# Editing a minibinder against a putative TetR-family regulator

The target is a putative TetR-family transcriptional regulator from Gammaproteobacteria.

Target sequence: MATTRDLLVDTMKQLLWERGYDATSPNHVLERSGVGKGSFYHHFKSKKDLAVAAMEARADDLIAEFDSLISQSSGDWFDKVCAYLQLPRHALKGCRMGRIVQDPSVGDDQLLAPLDRYFSTMHQRFSGIYQEAQRQDKLAKTIPAEALATLTLSVIQGGFVVGKATSQDQIVDETSGSFMTLLESLKRH

Starting binder sequence: DDDDDDDDDEDRREKRKRIVKQWFRSLIKVLIAILNPLKKNDSSPEEVRAVRKFIKNVYRWFNRFMN

This is the structural model for those sequences.
Amino acid sequence: MATTRDLLVDTMKQLLWERGYDATSPNHVLERSGVGKGSFYHHFKSKKDLAVAAMEARADDLIAEFDSLISQSSGDWFDKVCAYLQLPRHALKGCRMGRIVQDPSVGDDQLLAPLDRYFSTMHQRFSGIYQEAQRQDKLAKTIPAEALATLTLSVIQGGFVVGKATSQDQIVDETSGSFMTLLESLKRH
Amino acid sequence: DDDDDDDDDEDRREKRKRIVKQWFRSLIKVLIAILNPLKKNDSSPEEVRAVRKFIKNVYRWFNRFMN
């Protein structure tokens, strides 16, 4: 049931994560997808148009994965946040949205829009969790929820960047563990 | 066979180091913005200790990468 357009988008999602934007050519997409050149350009005028569509689709996937995890997780705010921080490493191996930030071309406004949407949405999601926990007197109110959300995203992205740069999975685990210890100290009983 | 940009590995490594440095600075700024109000509140000594411990861990992570 997948359309040719969907196949191209899914192929580019994979290549952007594996190779980044600058290292991915239209020919890489054609070879991986099996789609012909004419059909490719019927759907997308350029590598950039396809990449933007792929980044938007990736953002939707990741937001839905987050929402699904939070809705399925039992327990309070702390349990839910920790469940996300402890997701299996292959799900956190190199951020699927953040990988692209390393490429020189990402300064382009079209490529920045899906990134901005994804990170703004995730910031809103974490802020909401922390705000509700504070309203319920389950999380200390001394630190603004929005600052905790910014910190949460910074820790997650830092774990990806440092872990990938050093090829050391242990650093990612240490980052997540230290942050969860900080969050635990902010719990209210 | 022409999709390999490993020929510029040092440039990519330096670019990744620059991105990590930018992230580190941003993270520390957020942590200091959290810590300073807590220090002005005598009723938050455990939270101050926890934030300071986390800042120490962030410096340890950064030093591992930069060394």

All structures and binding outcomes here come from computed models of the complex and assessments of their interfaces, not from measurements.

## D3E + I19V + L31D

What happens when the binder's first helix takes these three edits?

Prediction: Predicted affinity falls, and the start remains the parent sequence. Binder I19 originally rests against target Q102 and binder L31 against target L151, while D3 has no lasting contact. The candidate cannot be placed reliably. A charge beside nonpolar L151 may be costly, but no edit is tested alone.

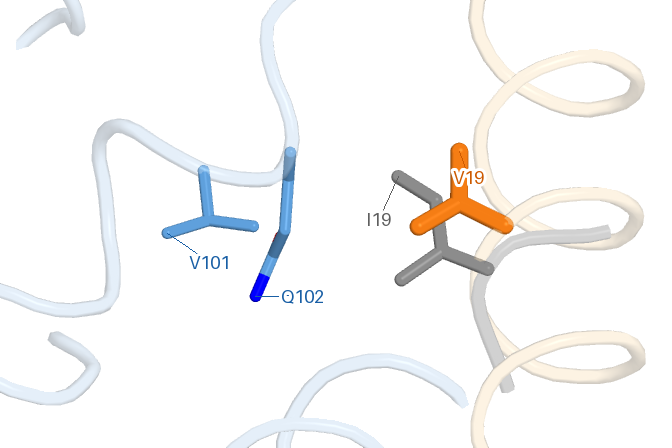
I19V near target V101 and Q102, with the old side chain gray, the new one orange and target residues blue. Only one of the repeated predictions is pictured each time, with dashes for its possible hydrogen bonds; the text counts only contacts that most of the models share.

## F24Y + L27F + L31A

How does the binder fare with tyrosine at 24, phenylalanine at 27 and alanine at 31?

Prediction: A large predicted gain makes this the parent sequence. Binder L27 only grazes target L151, S154 and V155, whereas F27 packs against L151. Binder A31 gives up its contact with that leucine, binder F54 gains one, and position 24 stays unengaged. The larger ring and smaller neighbor may fit together around L151, though their contributions cannot be separated.

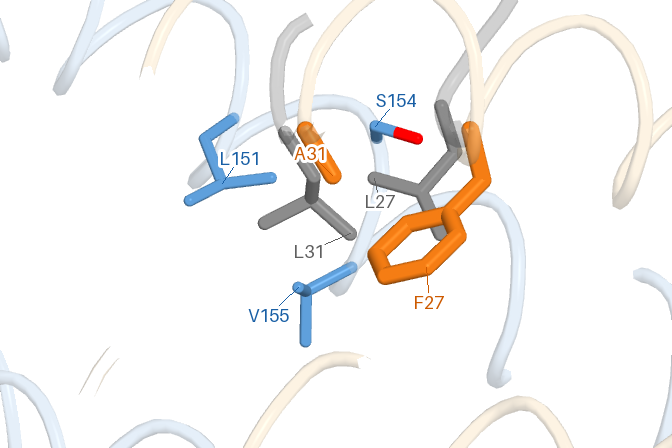
L27F and L31A near target L151, S154 and V155.

## V30P

What does proline do at position 30 of the binder's first helix?

Prediction: Predicted affinity falls sharply, so V30 stays. The valine lies against target T150 and L151, but the proline finds no steady partner. The binder shifts: F27 moves from target L151 to S154, W23 loses its hydrogen bond to the target S154 backbone, and L38 leaves target I143. In this sequence, the rearrangement seems to cost more than it recovers.

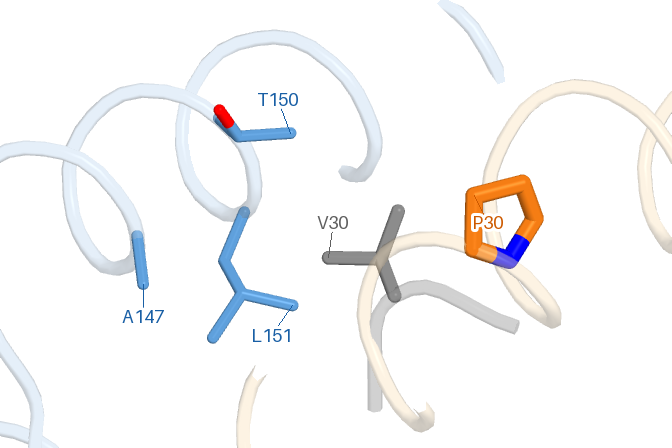
V30P near target A147, T150 and L151.

## N57W

How does tryptophan compare with asparagine at position 57, in the binder's second helix?

Prediction: It brings a large predicted loss and is dropped. Binder N57 hydrogen-bonds to target S178, while the candidate has no dependable binding arrangement. A bulky ring may fit poorly opposite this small serine.

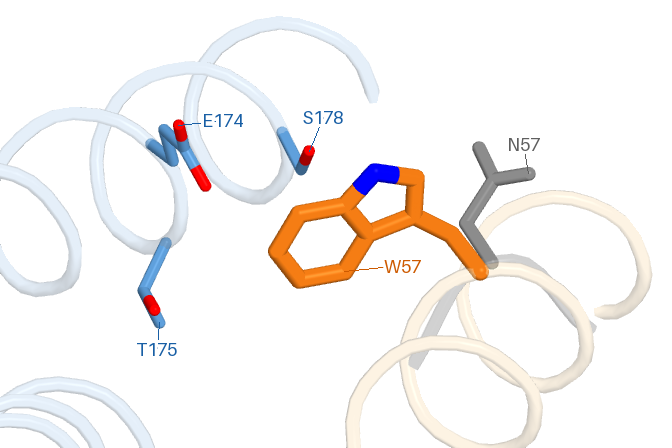
N57W near target E174, T175 and S178.

## S26L + K53R + N57W

What if S26L and K53R accompany the tryptophan?

Prediction: The predicted loss is again large, and the parent sequence stands. Neither S26 nor K53 of the binder steadily touches the target, and the candidate's placement is uncertain. N57W is the likely cause, since it does similar harm alone.

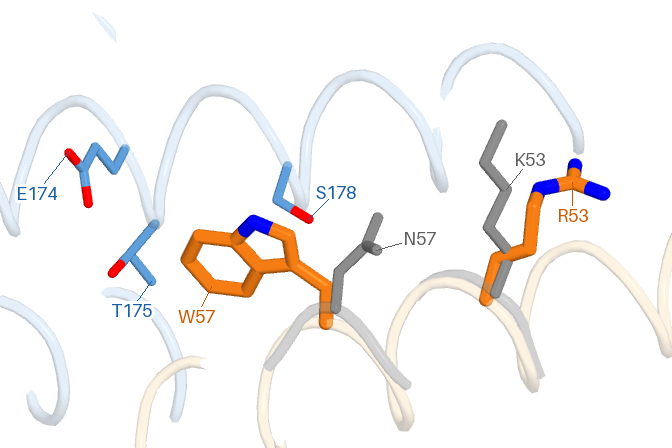
N57W and K53R with target E174, T175 and S178.

## S26L + I34L + P37A

What follows from pairing S26L with two edits farther along the first helix?

Prediction: Predicted affinity rises, and all three edits enter the parent sequence. Binder I34 contacts target I143, A147 and L151; L34 meets P144 and A147. Binder A37, unlike the proline it replaces, also reaches target P144, while position 26 remains unengaged. Binder N41 and S43 form hydrogen bonds to target T142 as binder L38 and E47 let go of it. A better fit against this target loop may explain the shared gain.

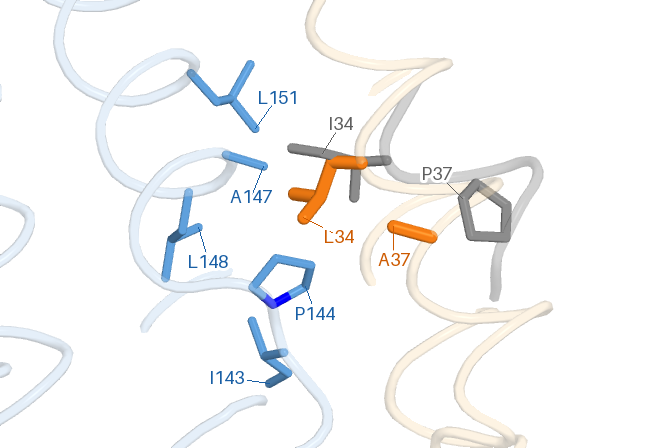
I34L and P37A near target I143, P144, A147, L148 and L151.

## N57W in the updated parent sequence

Binder N57 now only brushes target S178, so how does tryptophan fare?

Prediction: Predicted affinity falls steeply, and N57 is kept. W57 lies against target E174, T175 and S178, but binder I19, L34 and W61 lose contact with target V161, A147 and E174, respectively. The ring appears to gain its contacts at the expense of packing elsewhere.

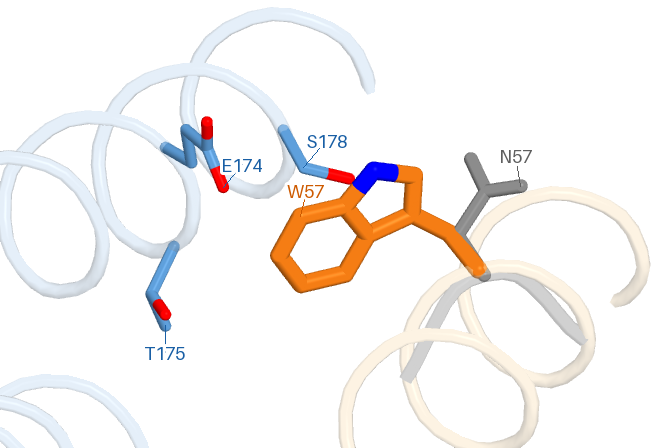
N57W beside target E174, T175 and S178.

## F54W + N57R + V58N

What comes of editing three nearby positions on the second helix?

Prediction: The result is a large predicted loss, and none is retained. Binder F54 nestles among target L151, V155, S178, F179 and L182, while binder N57 and V58 skim target S178 and T175, respectively. No reliable complex emerges for the candidate. Crowding at 54, a long charged chain at 57 or polarity at 58 could each contribute.

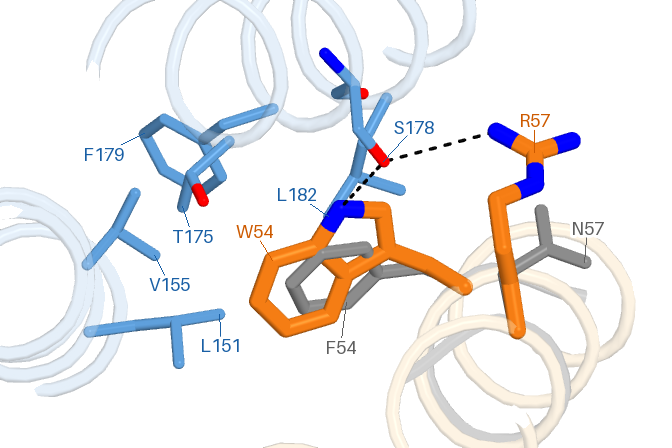
F54W and N57R near target L151, V155, T175, S178, F179 and L182.

## D3A + K53R + N57W

How does N57W behave alongside D3A and K53R?

Prediction: Predicted affinity falls far below that of the parent sequence, which stays. Binder position 3 remains unengaged, and R53 picks up only a glancing contact with target S185. W57 again covers target E174, T175 and S178, and the same contacts disappear as with N57W alone, pointing to the tryptophan.

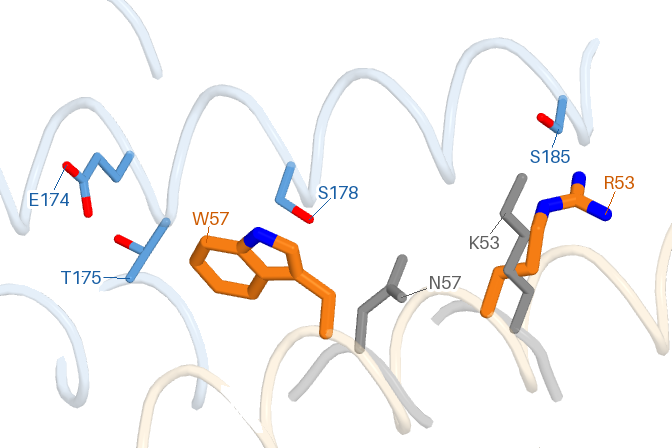
N57W and K53R near target E174, T175, S178 and S185.

## V30P in the updated parent sequence

What does proline at 30 do with S26L + I34L + P37A in place?

Prediction: This time there is a predicted gain, and P30 joins the parent sequence. Where V30 touches target T150 and L151, P30 sits against L151 and S154. The binder shifts: I19 trades target V161 for A165 and T166, and binder Q22 takes up V161. Binder R16 leaves target A165, and binder W23 loses its hydrogen bond to the target S154 backbone. Proline can bend a helix, and the three intervening edits apparently make the altered fit favorable.

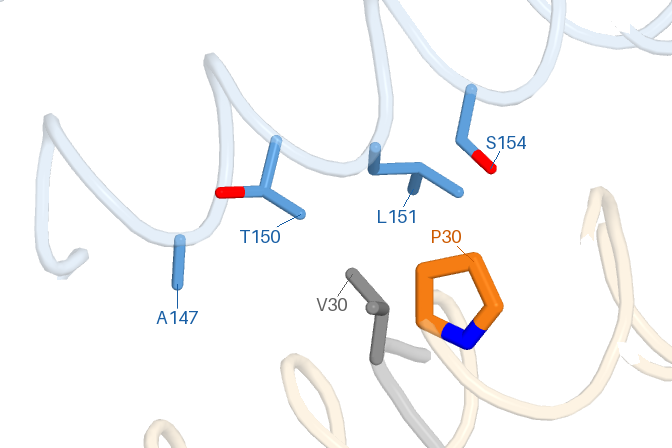
V30P near target A147, T150, L151 and S154.

## F62S

What is the effect of exchanging the binder's ring at 62 for a small polar side chain?

Prediction: A large predicted loss leaves F62 in place. The ring only grazes target V162, and serine has no stable contact. Binder F54 loses target V155 and binder W61 loses target I171, although binder W23 and N57 gain contacts. F62 may support the aromatic residues that meet the target more directly.

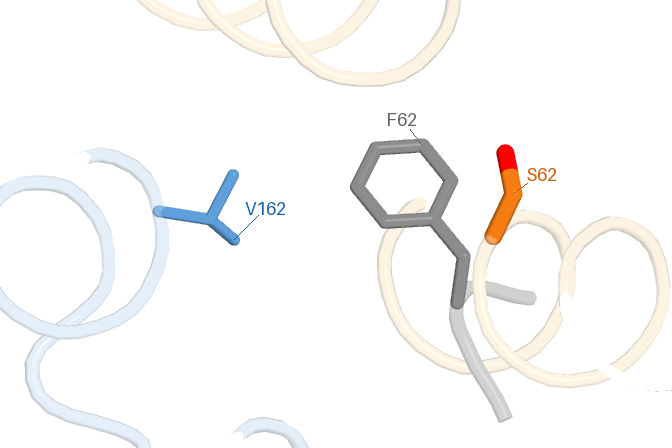
F62S near target V162.

## F54Y

What does adding a hydroxyl to binder F54 do?

Prediction: Predicted affinity is essentially unchanged, and the parent sequence keeps F54. Tyrosine retains target L151, S178, F179 and L182 but not V155, with contacts both gained and lost elsewhere. The site seems to tolerate a similar ring without rewarding the hydroxyl.

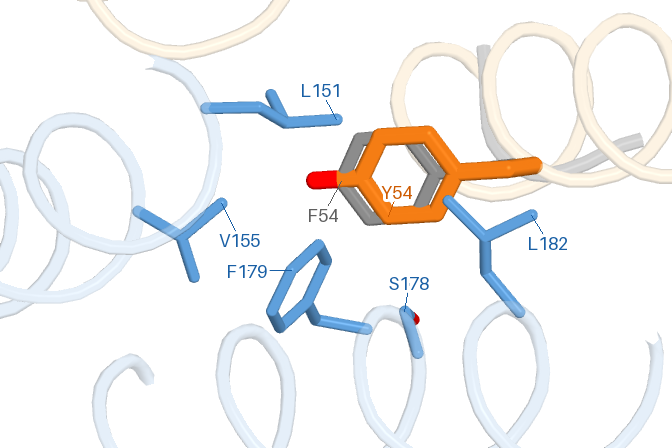
F54Y among target L151, V155, S178, F179 and L182.

## L34H + L38R + A50V

How does the binder respond to histidine at 34, arginine at 38 and valine at 50?

Prediction: Predicted affinity falls sharply, and the edits are discarded. In the parent sequence, L34 meets target A147 and L148, L38 meets target I143, and A50 lightly touches target L182 and S185. The candidate's position is unresolved. Polar or charged groups plausibly suit these nonpolar partners poorly, though A50V may also matter.

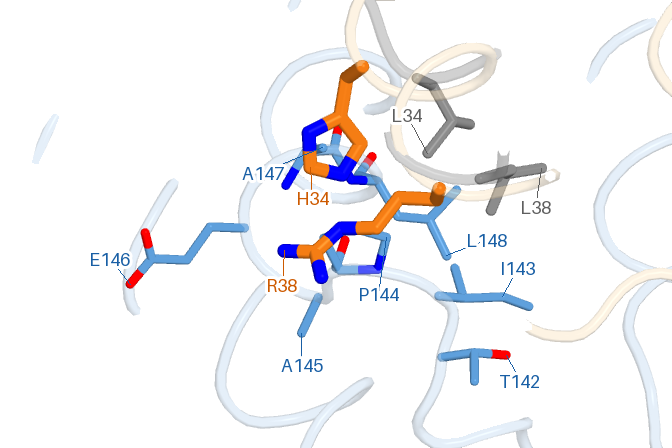
L34H and L38R, overlaid on the parent sequence's pose, with target T142, I143, P144, A145, E146, A147 and L148.

## K15Q

What happens when binder position 15 loses its positive charge?

Prediction: Predicted affinity holds about level, so K15 stays. Lysine and glutamine both just brush target A165, and binder F62 settles closer to target V162. The charge appears to matter little here.

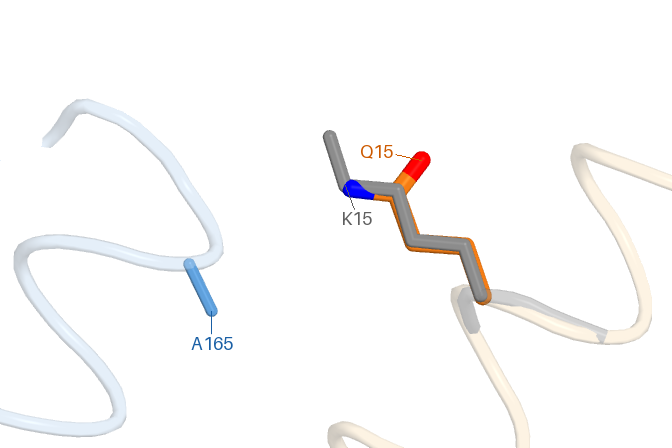
K15Q near target A165.

## A31I

How does a larger, branched side chain fare at binder position 31?

Prediction: The predicted loss is large, and A31 remains. Alanine lightly touches target L151, whereas isoleucine holds no steady contact. Binder P30 moves from target S154 to T150, binder L34 moves from target A147 to L151, and binder I19 loses target T166. The extra bulk may change how the first helix sits.

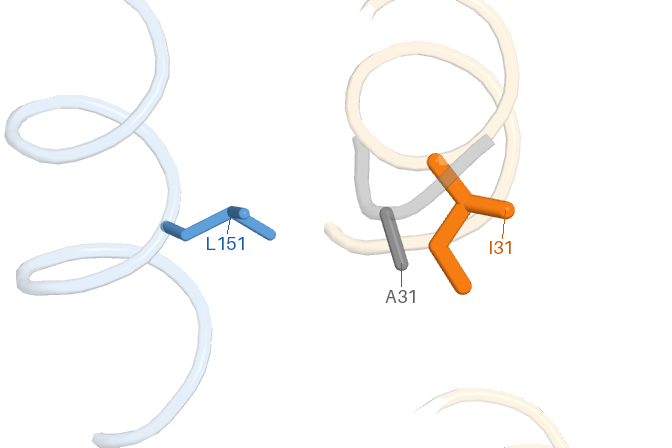
A31I near target L151.

## The final design and what the target wants

The best design carries F24Y + S26L + L27F + V30P + L31A + I34L + P37A, with a large predicted gain over the start and a confidently modelled interface.

Final sequence: DDDDDDDDDEDRREKRKRIVKQWYRLFIKPAIALLNALKKNDSSPEEVRAVRKFIKNVYRWFNRFMN

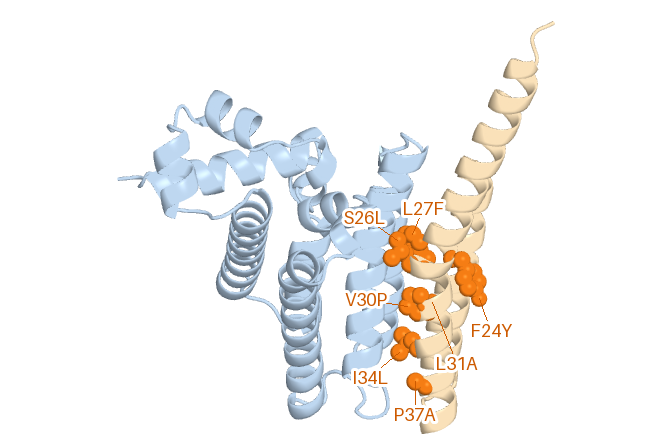
The final complex, with the target pale blue, the binder pale orange and side chains that differ from the start as orange spheres.

The predictions favor an aromatic center: binder F27 against target V155, G158 and T175, and phenylalanine or tyrosine at 54 against target L151, F179 and L182. Nonpolar binder residues extend this surface, with I19 on target A165 and T166, L26 on target G158 and V161, and L34, A37 and L38 along target I143 to L148. Binder W61 and F65 cover target I171 and E174. Polar contacts complete the modelled interface, with binder N41 and S43 hydrogen-bonding to target T142 and binder R64 forming a salt bridge with target E174.

The predictions also favor keeping binder A31 small and F62 aromatic, despite their faint contacts. They argue against tryptophan at 57 and, less certainly because the edits come together, polar or charged replacements at 34 and 38. Proline at 30 is favored only once S26L + I34L + P37A are present, so its value depends on the surrounding sequence.